Editing a nanobody against a Ralstonia pickettii protein

The target was the putative sigma 54 modulation protein from Ralstonia pickettii.

Target sequence: MAVSLDISFQDVPYSKDIEEAVIQQSNQLDHLSEVIARCRVCVIRGQKPLPERKTINVRIDVMTRHHSHVCGIGSDANAGVALRDAFAHVVRLLDGTALPGSEPAAALTRFG

Starting nanobody, numbered sequentially along the chain: EVQLQASGGGLVQPGGSLRLSCAASGIDTLKYRMSWYRQAPGKQREVVATIVKDHITTYQDSVEGRFTISRDMAKNTVYLQMNSLKPEDTAVYFCNAENLRDPRLNYWGQGTQVTVSS

All structures and outcomes were computed rather than measured, so every statement about binding is a prediction from a modeled interface.

1. K53V/I56M/T57Y, all in CDR2, ranked far below the starting design, which remained the baseline. Binder K53 had made no steady contact, I56 had rested against target L5 and I23, and T57 had formed backbone hydrogen bonds with target L5 and I7. The variant could not be placed reliably. Larger side chains may have disturbed this strand pairing, but no single edit could be blamed.

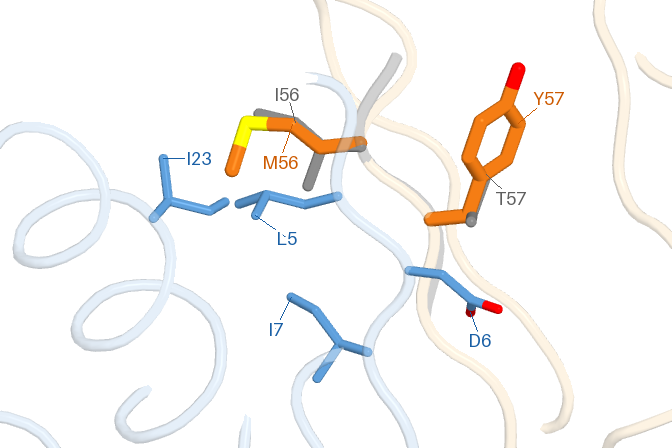
I56M/T57Y overlaid on the baseline pose, with old side chains gray, new ones orange, and target L5, D6, I7 and I23 blue. Dashes in these pictures mark polar contacts in a single prediction; the text follows the consensus of the predictions, so the two can differ.

2. E98D, in CDR3, was predicted to be harmless but was not adopted. The shorter aspartate kept the salt bridge to target K16 while giving up glutamate's packing against it, suggesting that the charge mattered more than the extra methylene.

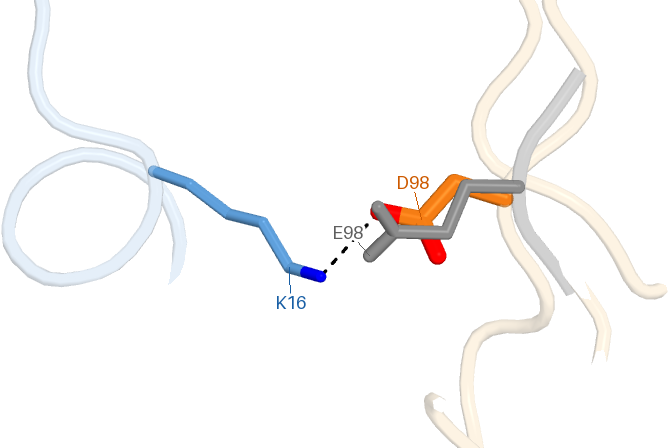
E98D beside target K16.

3. H55N left predicted affinity about the same, and the baseline stood. Like histidine, asparagine lay against target S4 and paired its backbone with target L5. It added a hydrogen bond to the backbone of target V3, with no evident benefit.

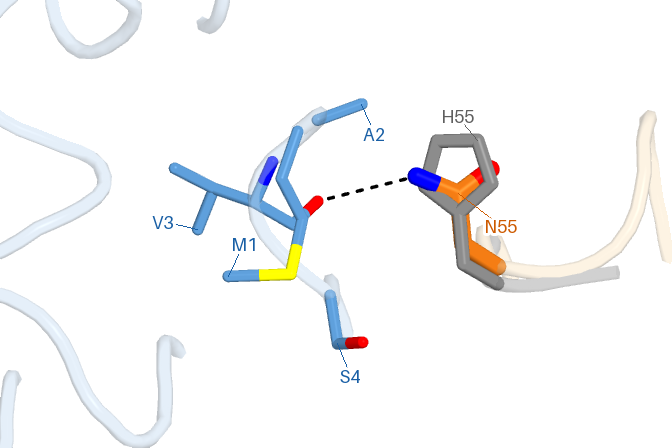
H55N with target M1, A2, V3 and S4.

4. T58L was predicted to impair binding and was dropped. The threonine had nestled against target I7, F9 and Y14 while hydrogen bonding to target E19. Leucine, which gave no dependable pose, is larger and lacks a hydroxyl, so either crowding or the missing bond could have been responsible.

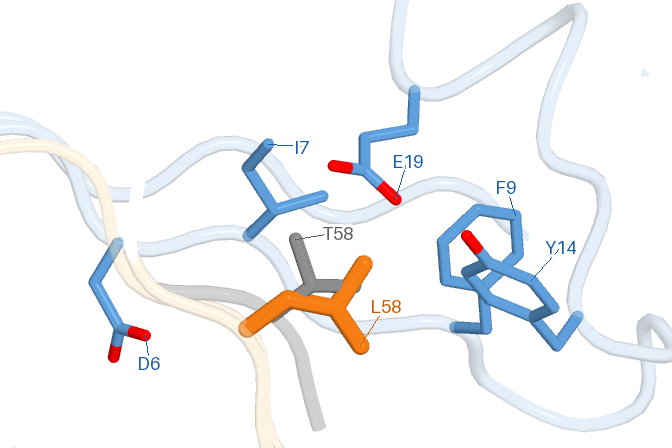
T58L among target D6, I7, F9, Y14 and E19.

5. T58V ranked lower and was also set aside, its placement uncertain. Valine has nearly the shape of threonine but cannot offer a side-chain hydrogen bond to target E19. Taken with leucine, it pointed to the hydroxyl as the likely requirement, even among hydrophobic neighbors.

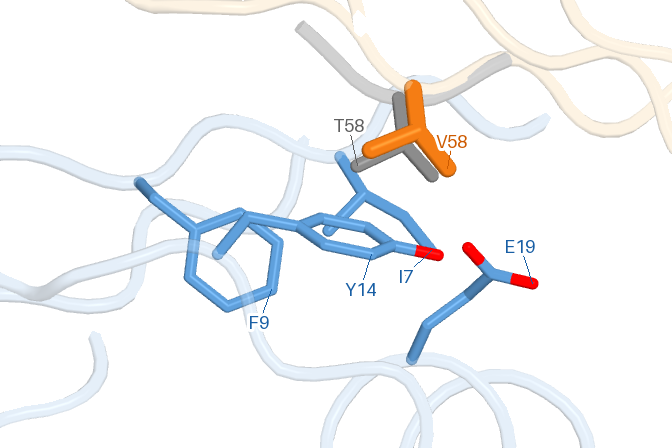
T58V among target I7, F9, Y14 and E19.

6. With R33K/E98M, predicted affinity fell sharply, and neither edit was kept. Binder R33, in CDR1, had formed salt bridges with target E19 and E20, while binder E98 had paired with target K16. No reliable complex emerged. Removing the acid and shortening the base plausibly spoiled the match to this charged helix, though their effects could not be separated.

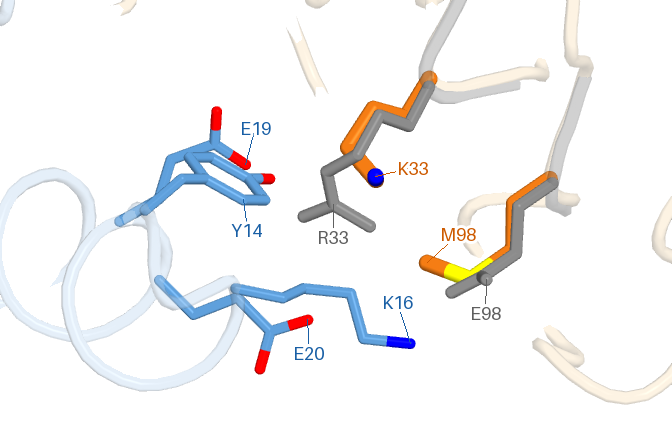
R33K/E98M overlaid on the baseline pose near target Y14, K16, E19 and E20.

7. T50S/T58K had a strongly negative predicted effect and was discarded. Both threonines had touched target Y14 and hydrogen bonded to target E19. Serine removes a methyl group, and lysine puts a long, charged chain beside target I7 and F9. Either might have loosened the fit, but there was no trustworthy pose to check.

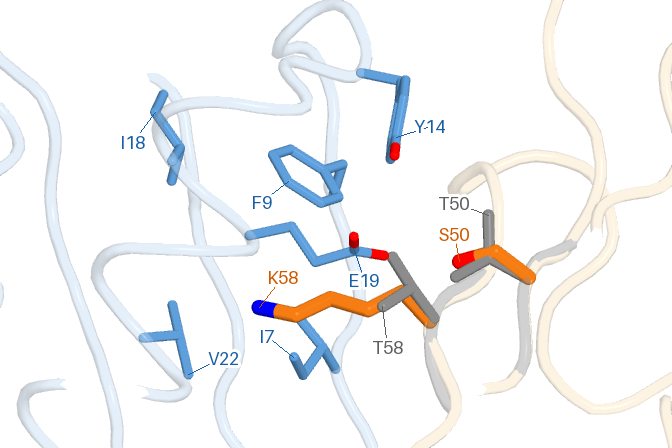
T50S/T58K overlaid on the baseline pose near target I7, F9, Y14 and E19.

8. T57V was predicted to improve binding and became the baseline. Valine preserved the backbone hydrogen bonds to target L5 and I7 and added packing against target D6. Its branched side chain suits a beta strand, so it probably gained contact without upsetting the pairing.

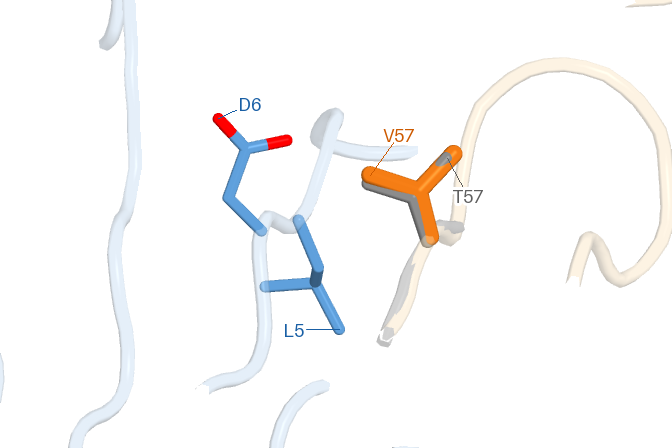
T57V beside target L5 and D6.

9. V57R ranked higher than the valine baseline and replaced it. The backbone pairing persisted, while packing against target D6 gave way to a salt bridge with that residue and a hydrogen bond to target S4. A long, positive side chain appeared to suit this polar, acidic face of the target strand.

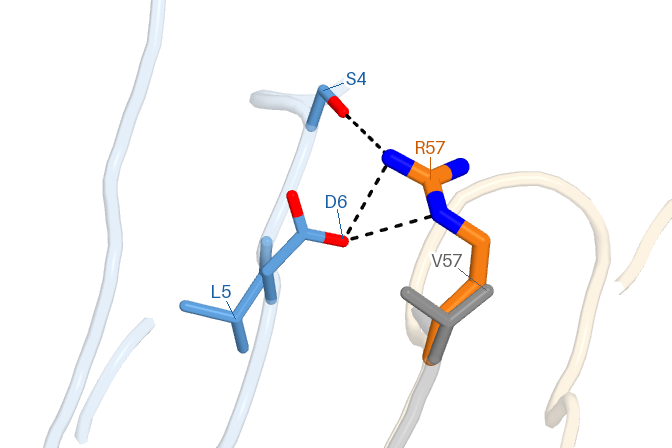
V57R beside target S4, L5 and D6.

10. R57L/T58L was predicted to be very harmful and was rejected. The leucines removed the groups that had bonded to target S4 and D6 from position 57 and to target E19 from position 58, and the binding mode became uncertain. T58L had already been unfavorable alone, and losing the arginine may have compounded that.

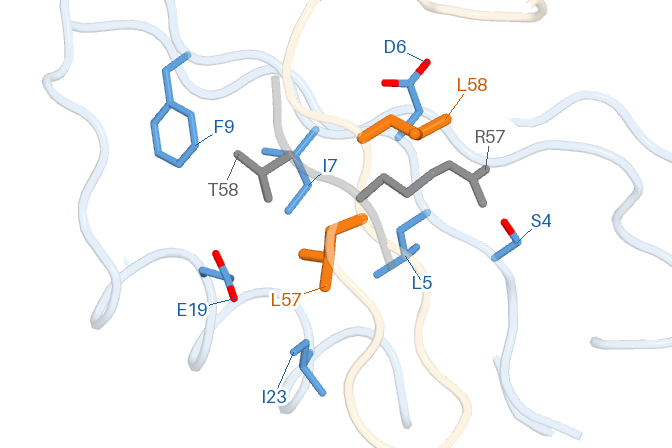
R57L/T58L with target S4, D6, I7, F9 and E19.

11. R33K/H55F/I56V ranked far lower, leaving the baseline unchanged. Lysine kept the salt bridge to target E19 and gained a hydrogen bond to target Y14, but lost arginine's contacts with target E20 and K16. Binder F55 retained histidine's contacts with target A2 and L5 and also reached V3, while binder V56 still met target L5 and I23. The lost contacts made R33K the leading suspect, although it was never tested alone.

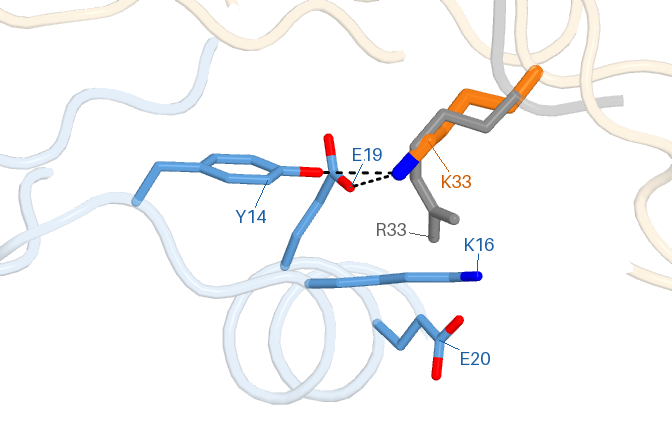
R33K with target Y14, K16, E19 and E20.

12. R33L caused a steep fall in predicted affinity and was not retained. Arginine had lain against target K16, despite their like charges, and formed salt bridges with target E19 and E20. Leucine cannot pair with those acids and yielded no convincing pose. This isolated edit supported the need for a long, positive side chain here.

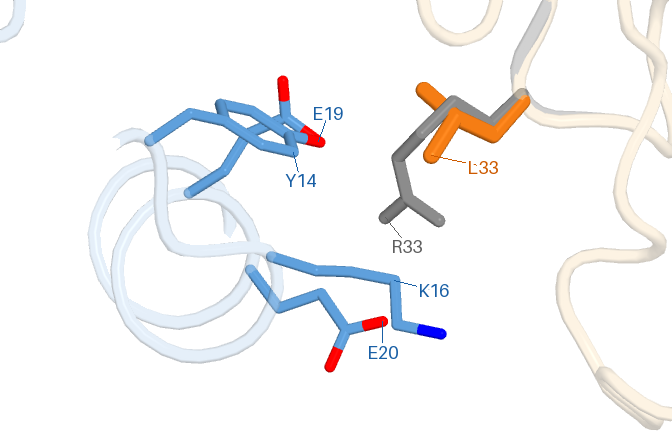
R33L overlaid on the baseline pose near target Y14, K16, E19 and E20.

13. For K31R/Y59R, the predicted effect was positive, and both edits entered the baseline. Binder position 31 made no steady contact before or after. Binder R59 kept tyrosine's backbone bond to target I7 and added one to F9, although it sat near the like charge of target R40, and binder R57 lost its hydrogen bond to target S4. Extended strand pairing may have helped, but neither edit was isolated.

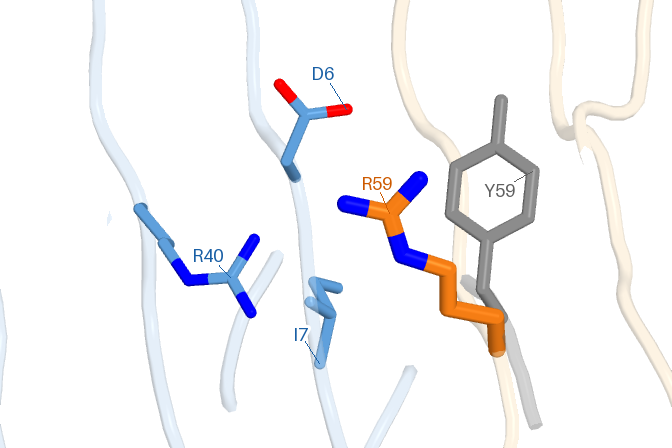
Y59R beside target D6, I7 and R40.

14. R59L ranked about level with the baseline, so arginine stayed. Leucine kept the backbone bond to target I7 and removed the like-charge contact with target R40. However, binder positions 59 and 61 both lost backbone bonds to target F9, and binder D61 came near the similarly charged target D11. These changes may have offset one another.

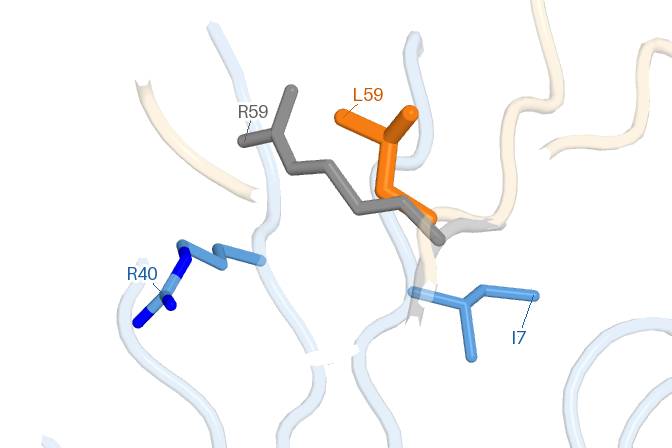
R59L beside target I7 and R40.

15. V52I was predicted to be neutral and was not taken up. Valine and isoleucine alike only grazed target E19 and I23, so the added carbon apparently found little to engage.

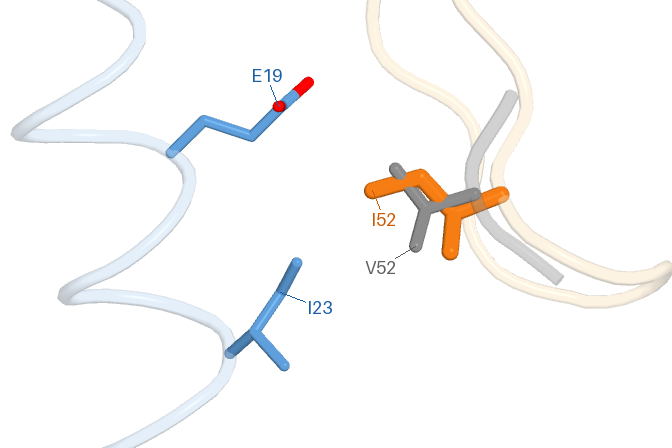
V52I near target E19 and I23.

16. R57D was predicted to impair binding severely, and the baseline held. By then, the arginine's only steady contacts were backbone bonds to target L5 and I7, yet aspartate left no reliable pose. Repulsion from target D6 and aspartate's low strand propensity were both plausible causes, consistent with threonine, valine and arginine all fitting here.

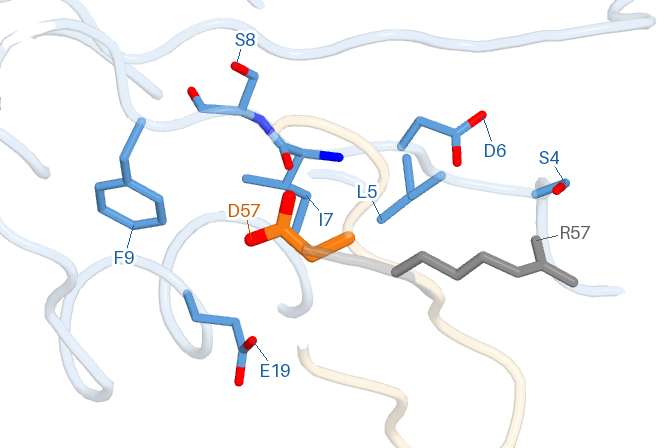
R57D overlaid on the baseline pose along target S4, L5, D6, I7 and S8.

17. With T29A/V52I/E98D, predicted affinity rose, and all three edits were carried forward. Binder position 29 still made no steady contact, I52 merely brushed target E19 and I23, and D98 kept the salt bridge to target K16 without the packing. Elsewhere, binder R59 gained a salt bridge to target D6. V52I and E98D had each been neutral on earlier tests, so T29A or the combination may have acted indirectly. Contacts at the edited positions did not explain the gain.

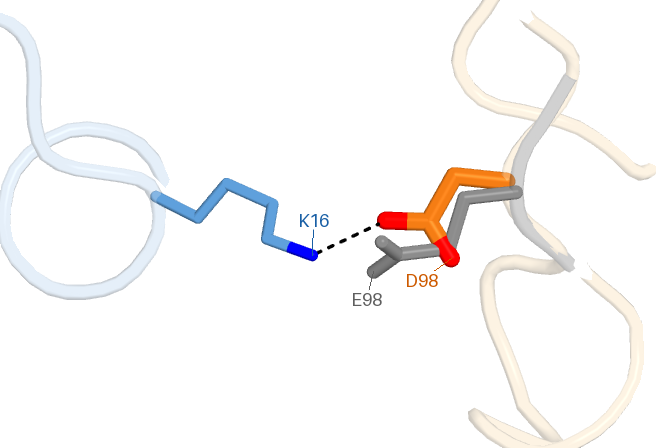
E98D next to target K16.

18. R33L/T58N/D98R ranked far below the baseline and was abandoned, with no dependable pose. It removed the arginine paired with target E19, replaced the threonine seated against target I7, F9 and Y14, and turned the acidic partner of target K16 into a like charge. R33L alone had carried a large penalty, so the share of the other edits was unknown.

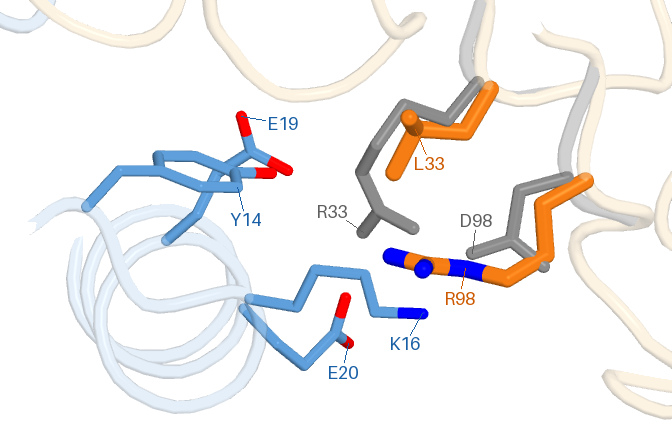
R33L/D98R overlaid on the baseline pose near target Y14, K16, E19 and E20.

The best design overall was variant 17, which carried T29A/K31R/V52I/T57R/Y59R/E98D and ranked far higher than the start.

Final sequence: EVQLQASGGGLVQPGGSLRLSCAASGIDALRYRMSWYRQAPGKQREVVATIIKDHIRTRQDSVEGRFTISRDMAKNTVYLQMNSLKPEDTAVYFCNADNLRDPRLNYWGQGTQVTVSS

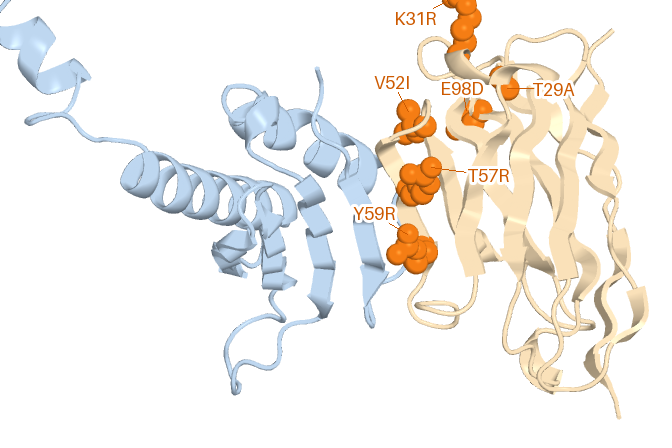
The final complex, with the target pale blue, the binder pale orange and side chains that differ from the start as orange spheres.

The predictions favored a binder whose CDR2 ran as a strand alongside the target, with binder positions 55, 57 and 59 and framework D61 making backbone bonds across target L5, I7 and F9. Position 57, beside target D6, did best with arginine, followed by valine and then threonine. Position 55 accepted histidine or asparagine, and position 59 arginine or leucine. Binder I56 supplied hydrophobic contact with target L5 and I23. In the framework, V47 lay against target Y14 and E64 paired with target R40, though neither was varied.

Around the target helix, the models favored specific polar partners: arginine at binder position 33 for target E19, either acid at 98 for target K16, and threonine at 58 for both packing and a hydrogen bond to target E19. Binder T50 played a similar role but was never edited alone. The changes to avoid, by these predictions, were replacing binder R33, removing the hydroxyl at 58 and placing aspartate at 57. Losing the acid at 98 also looked risky, although that evidence came only from combined edits.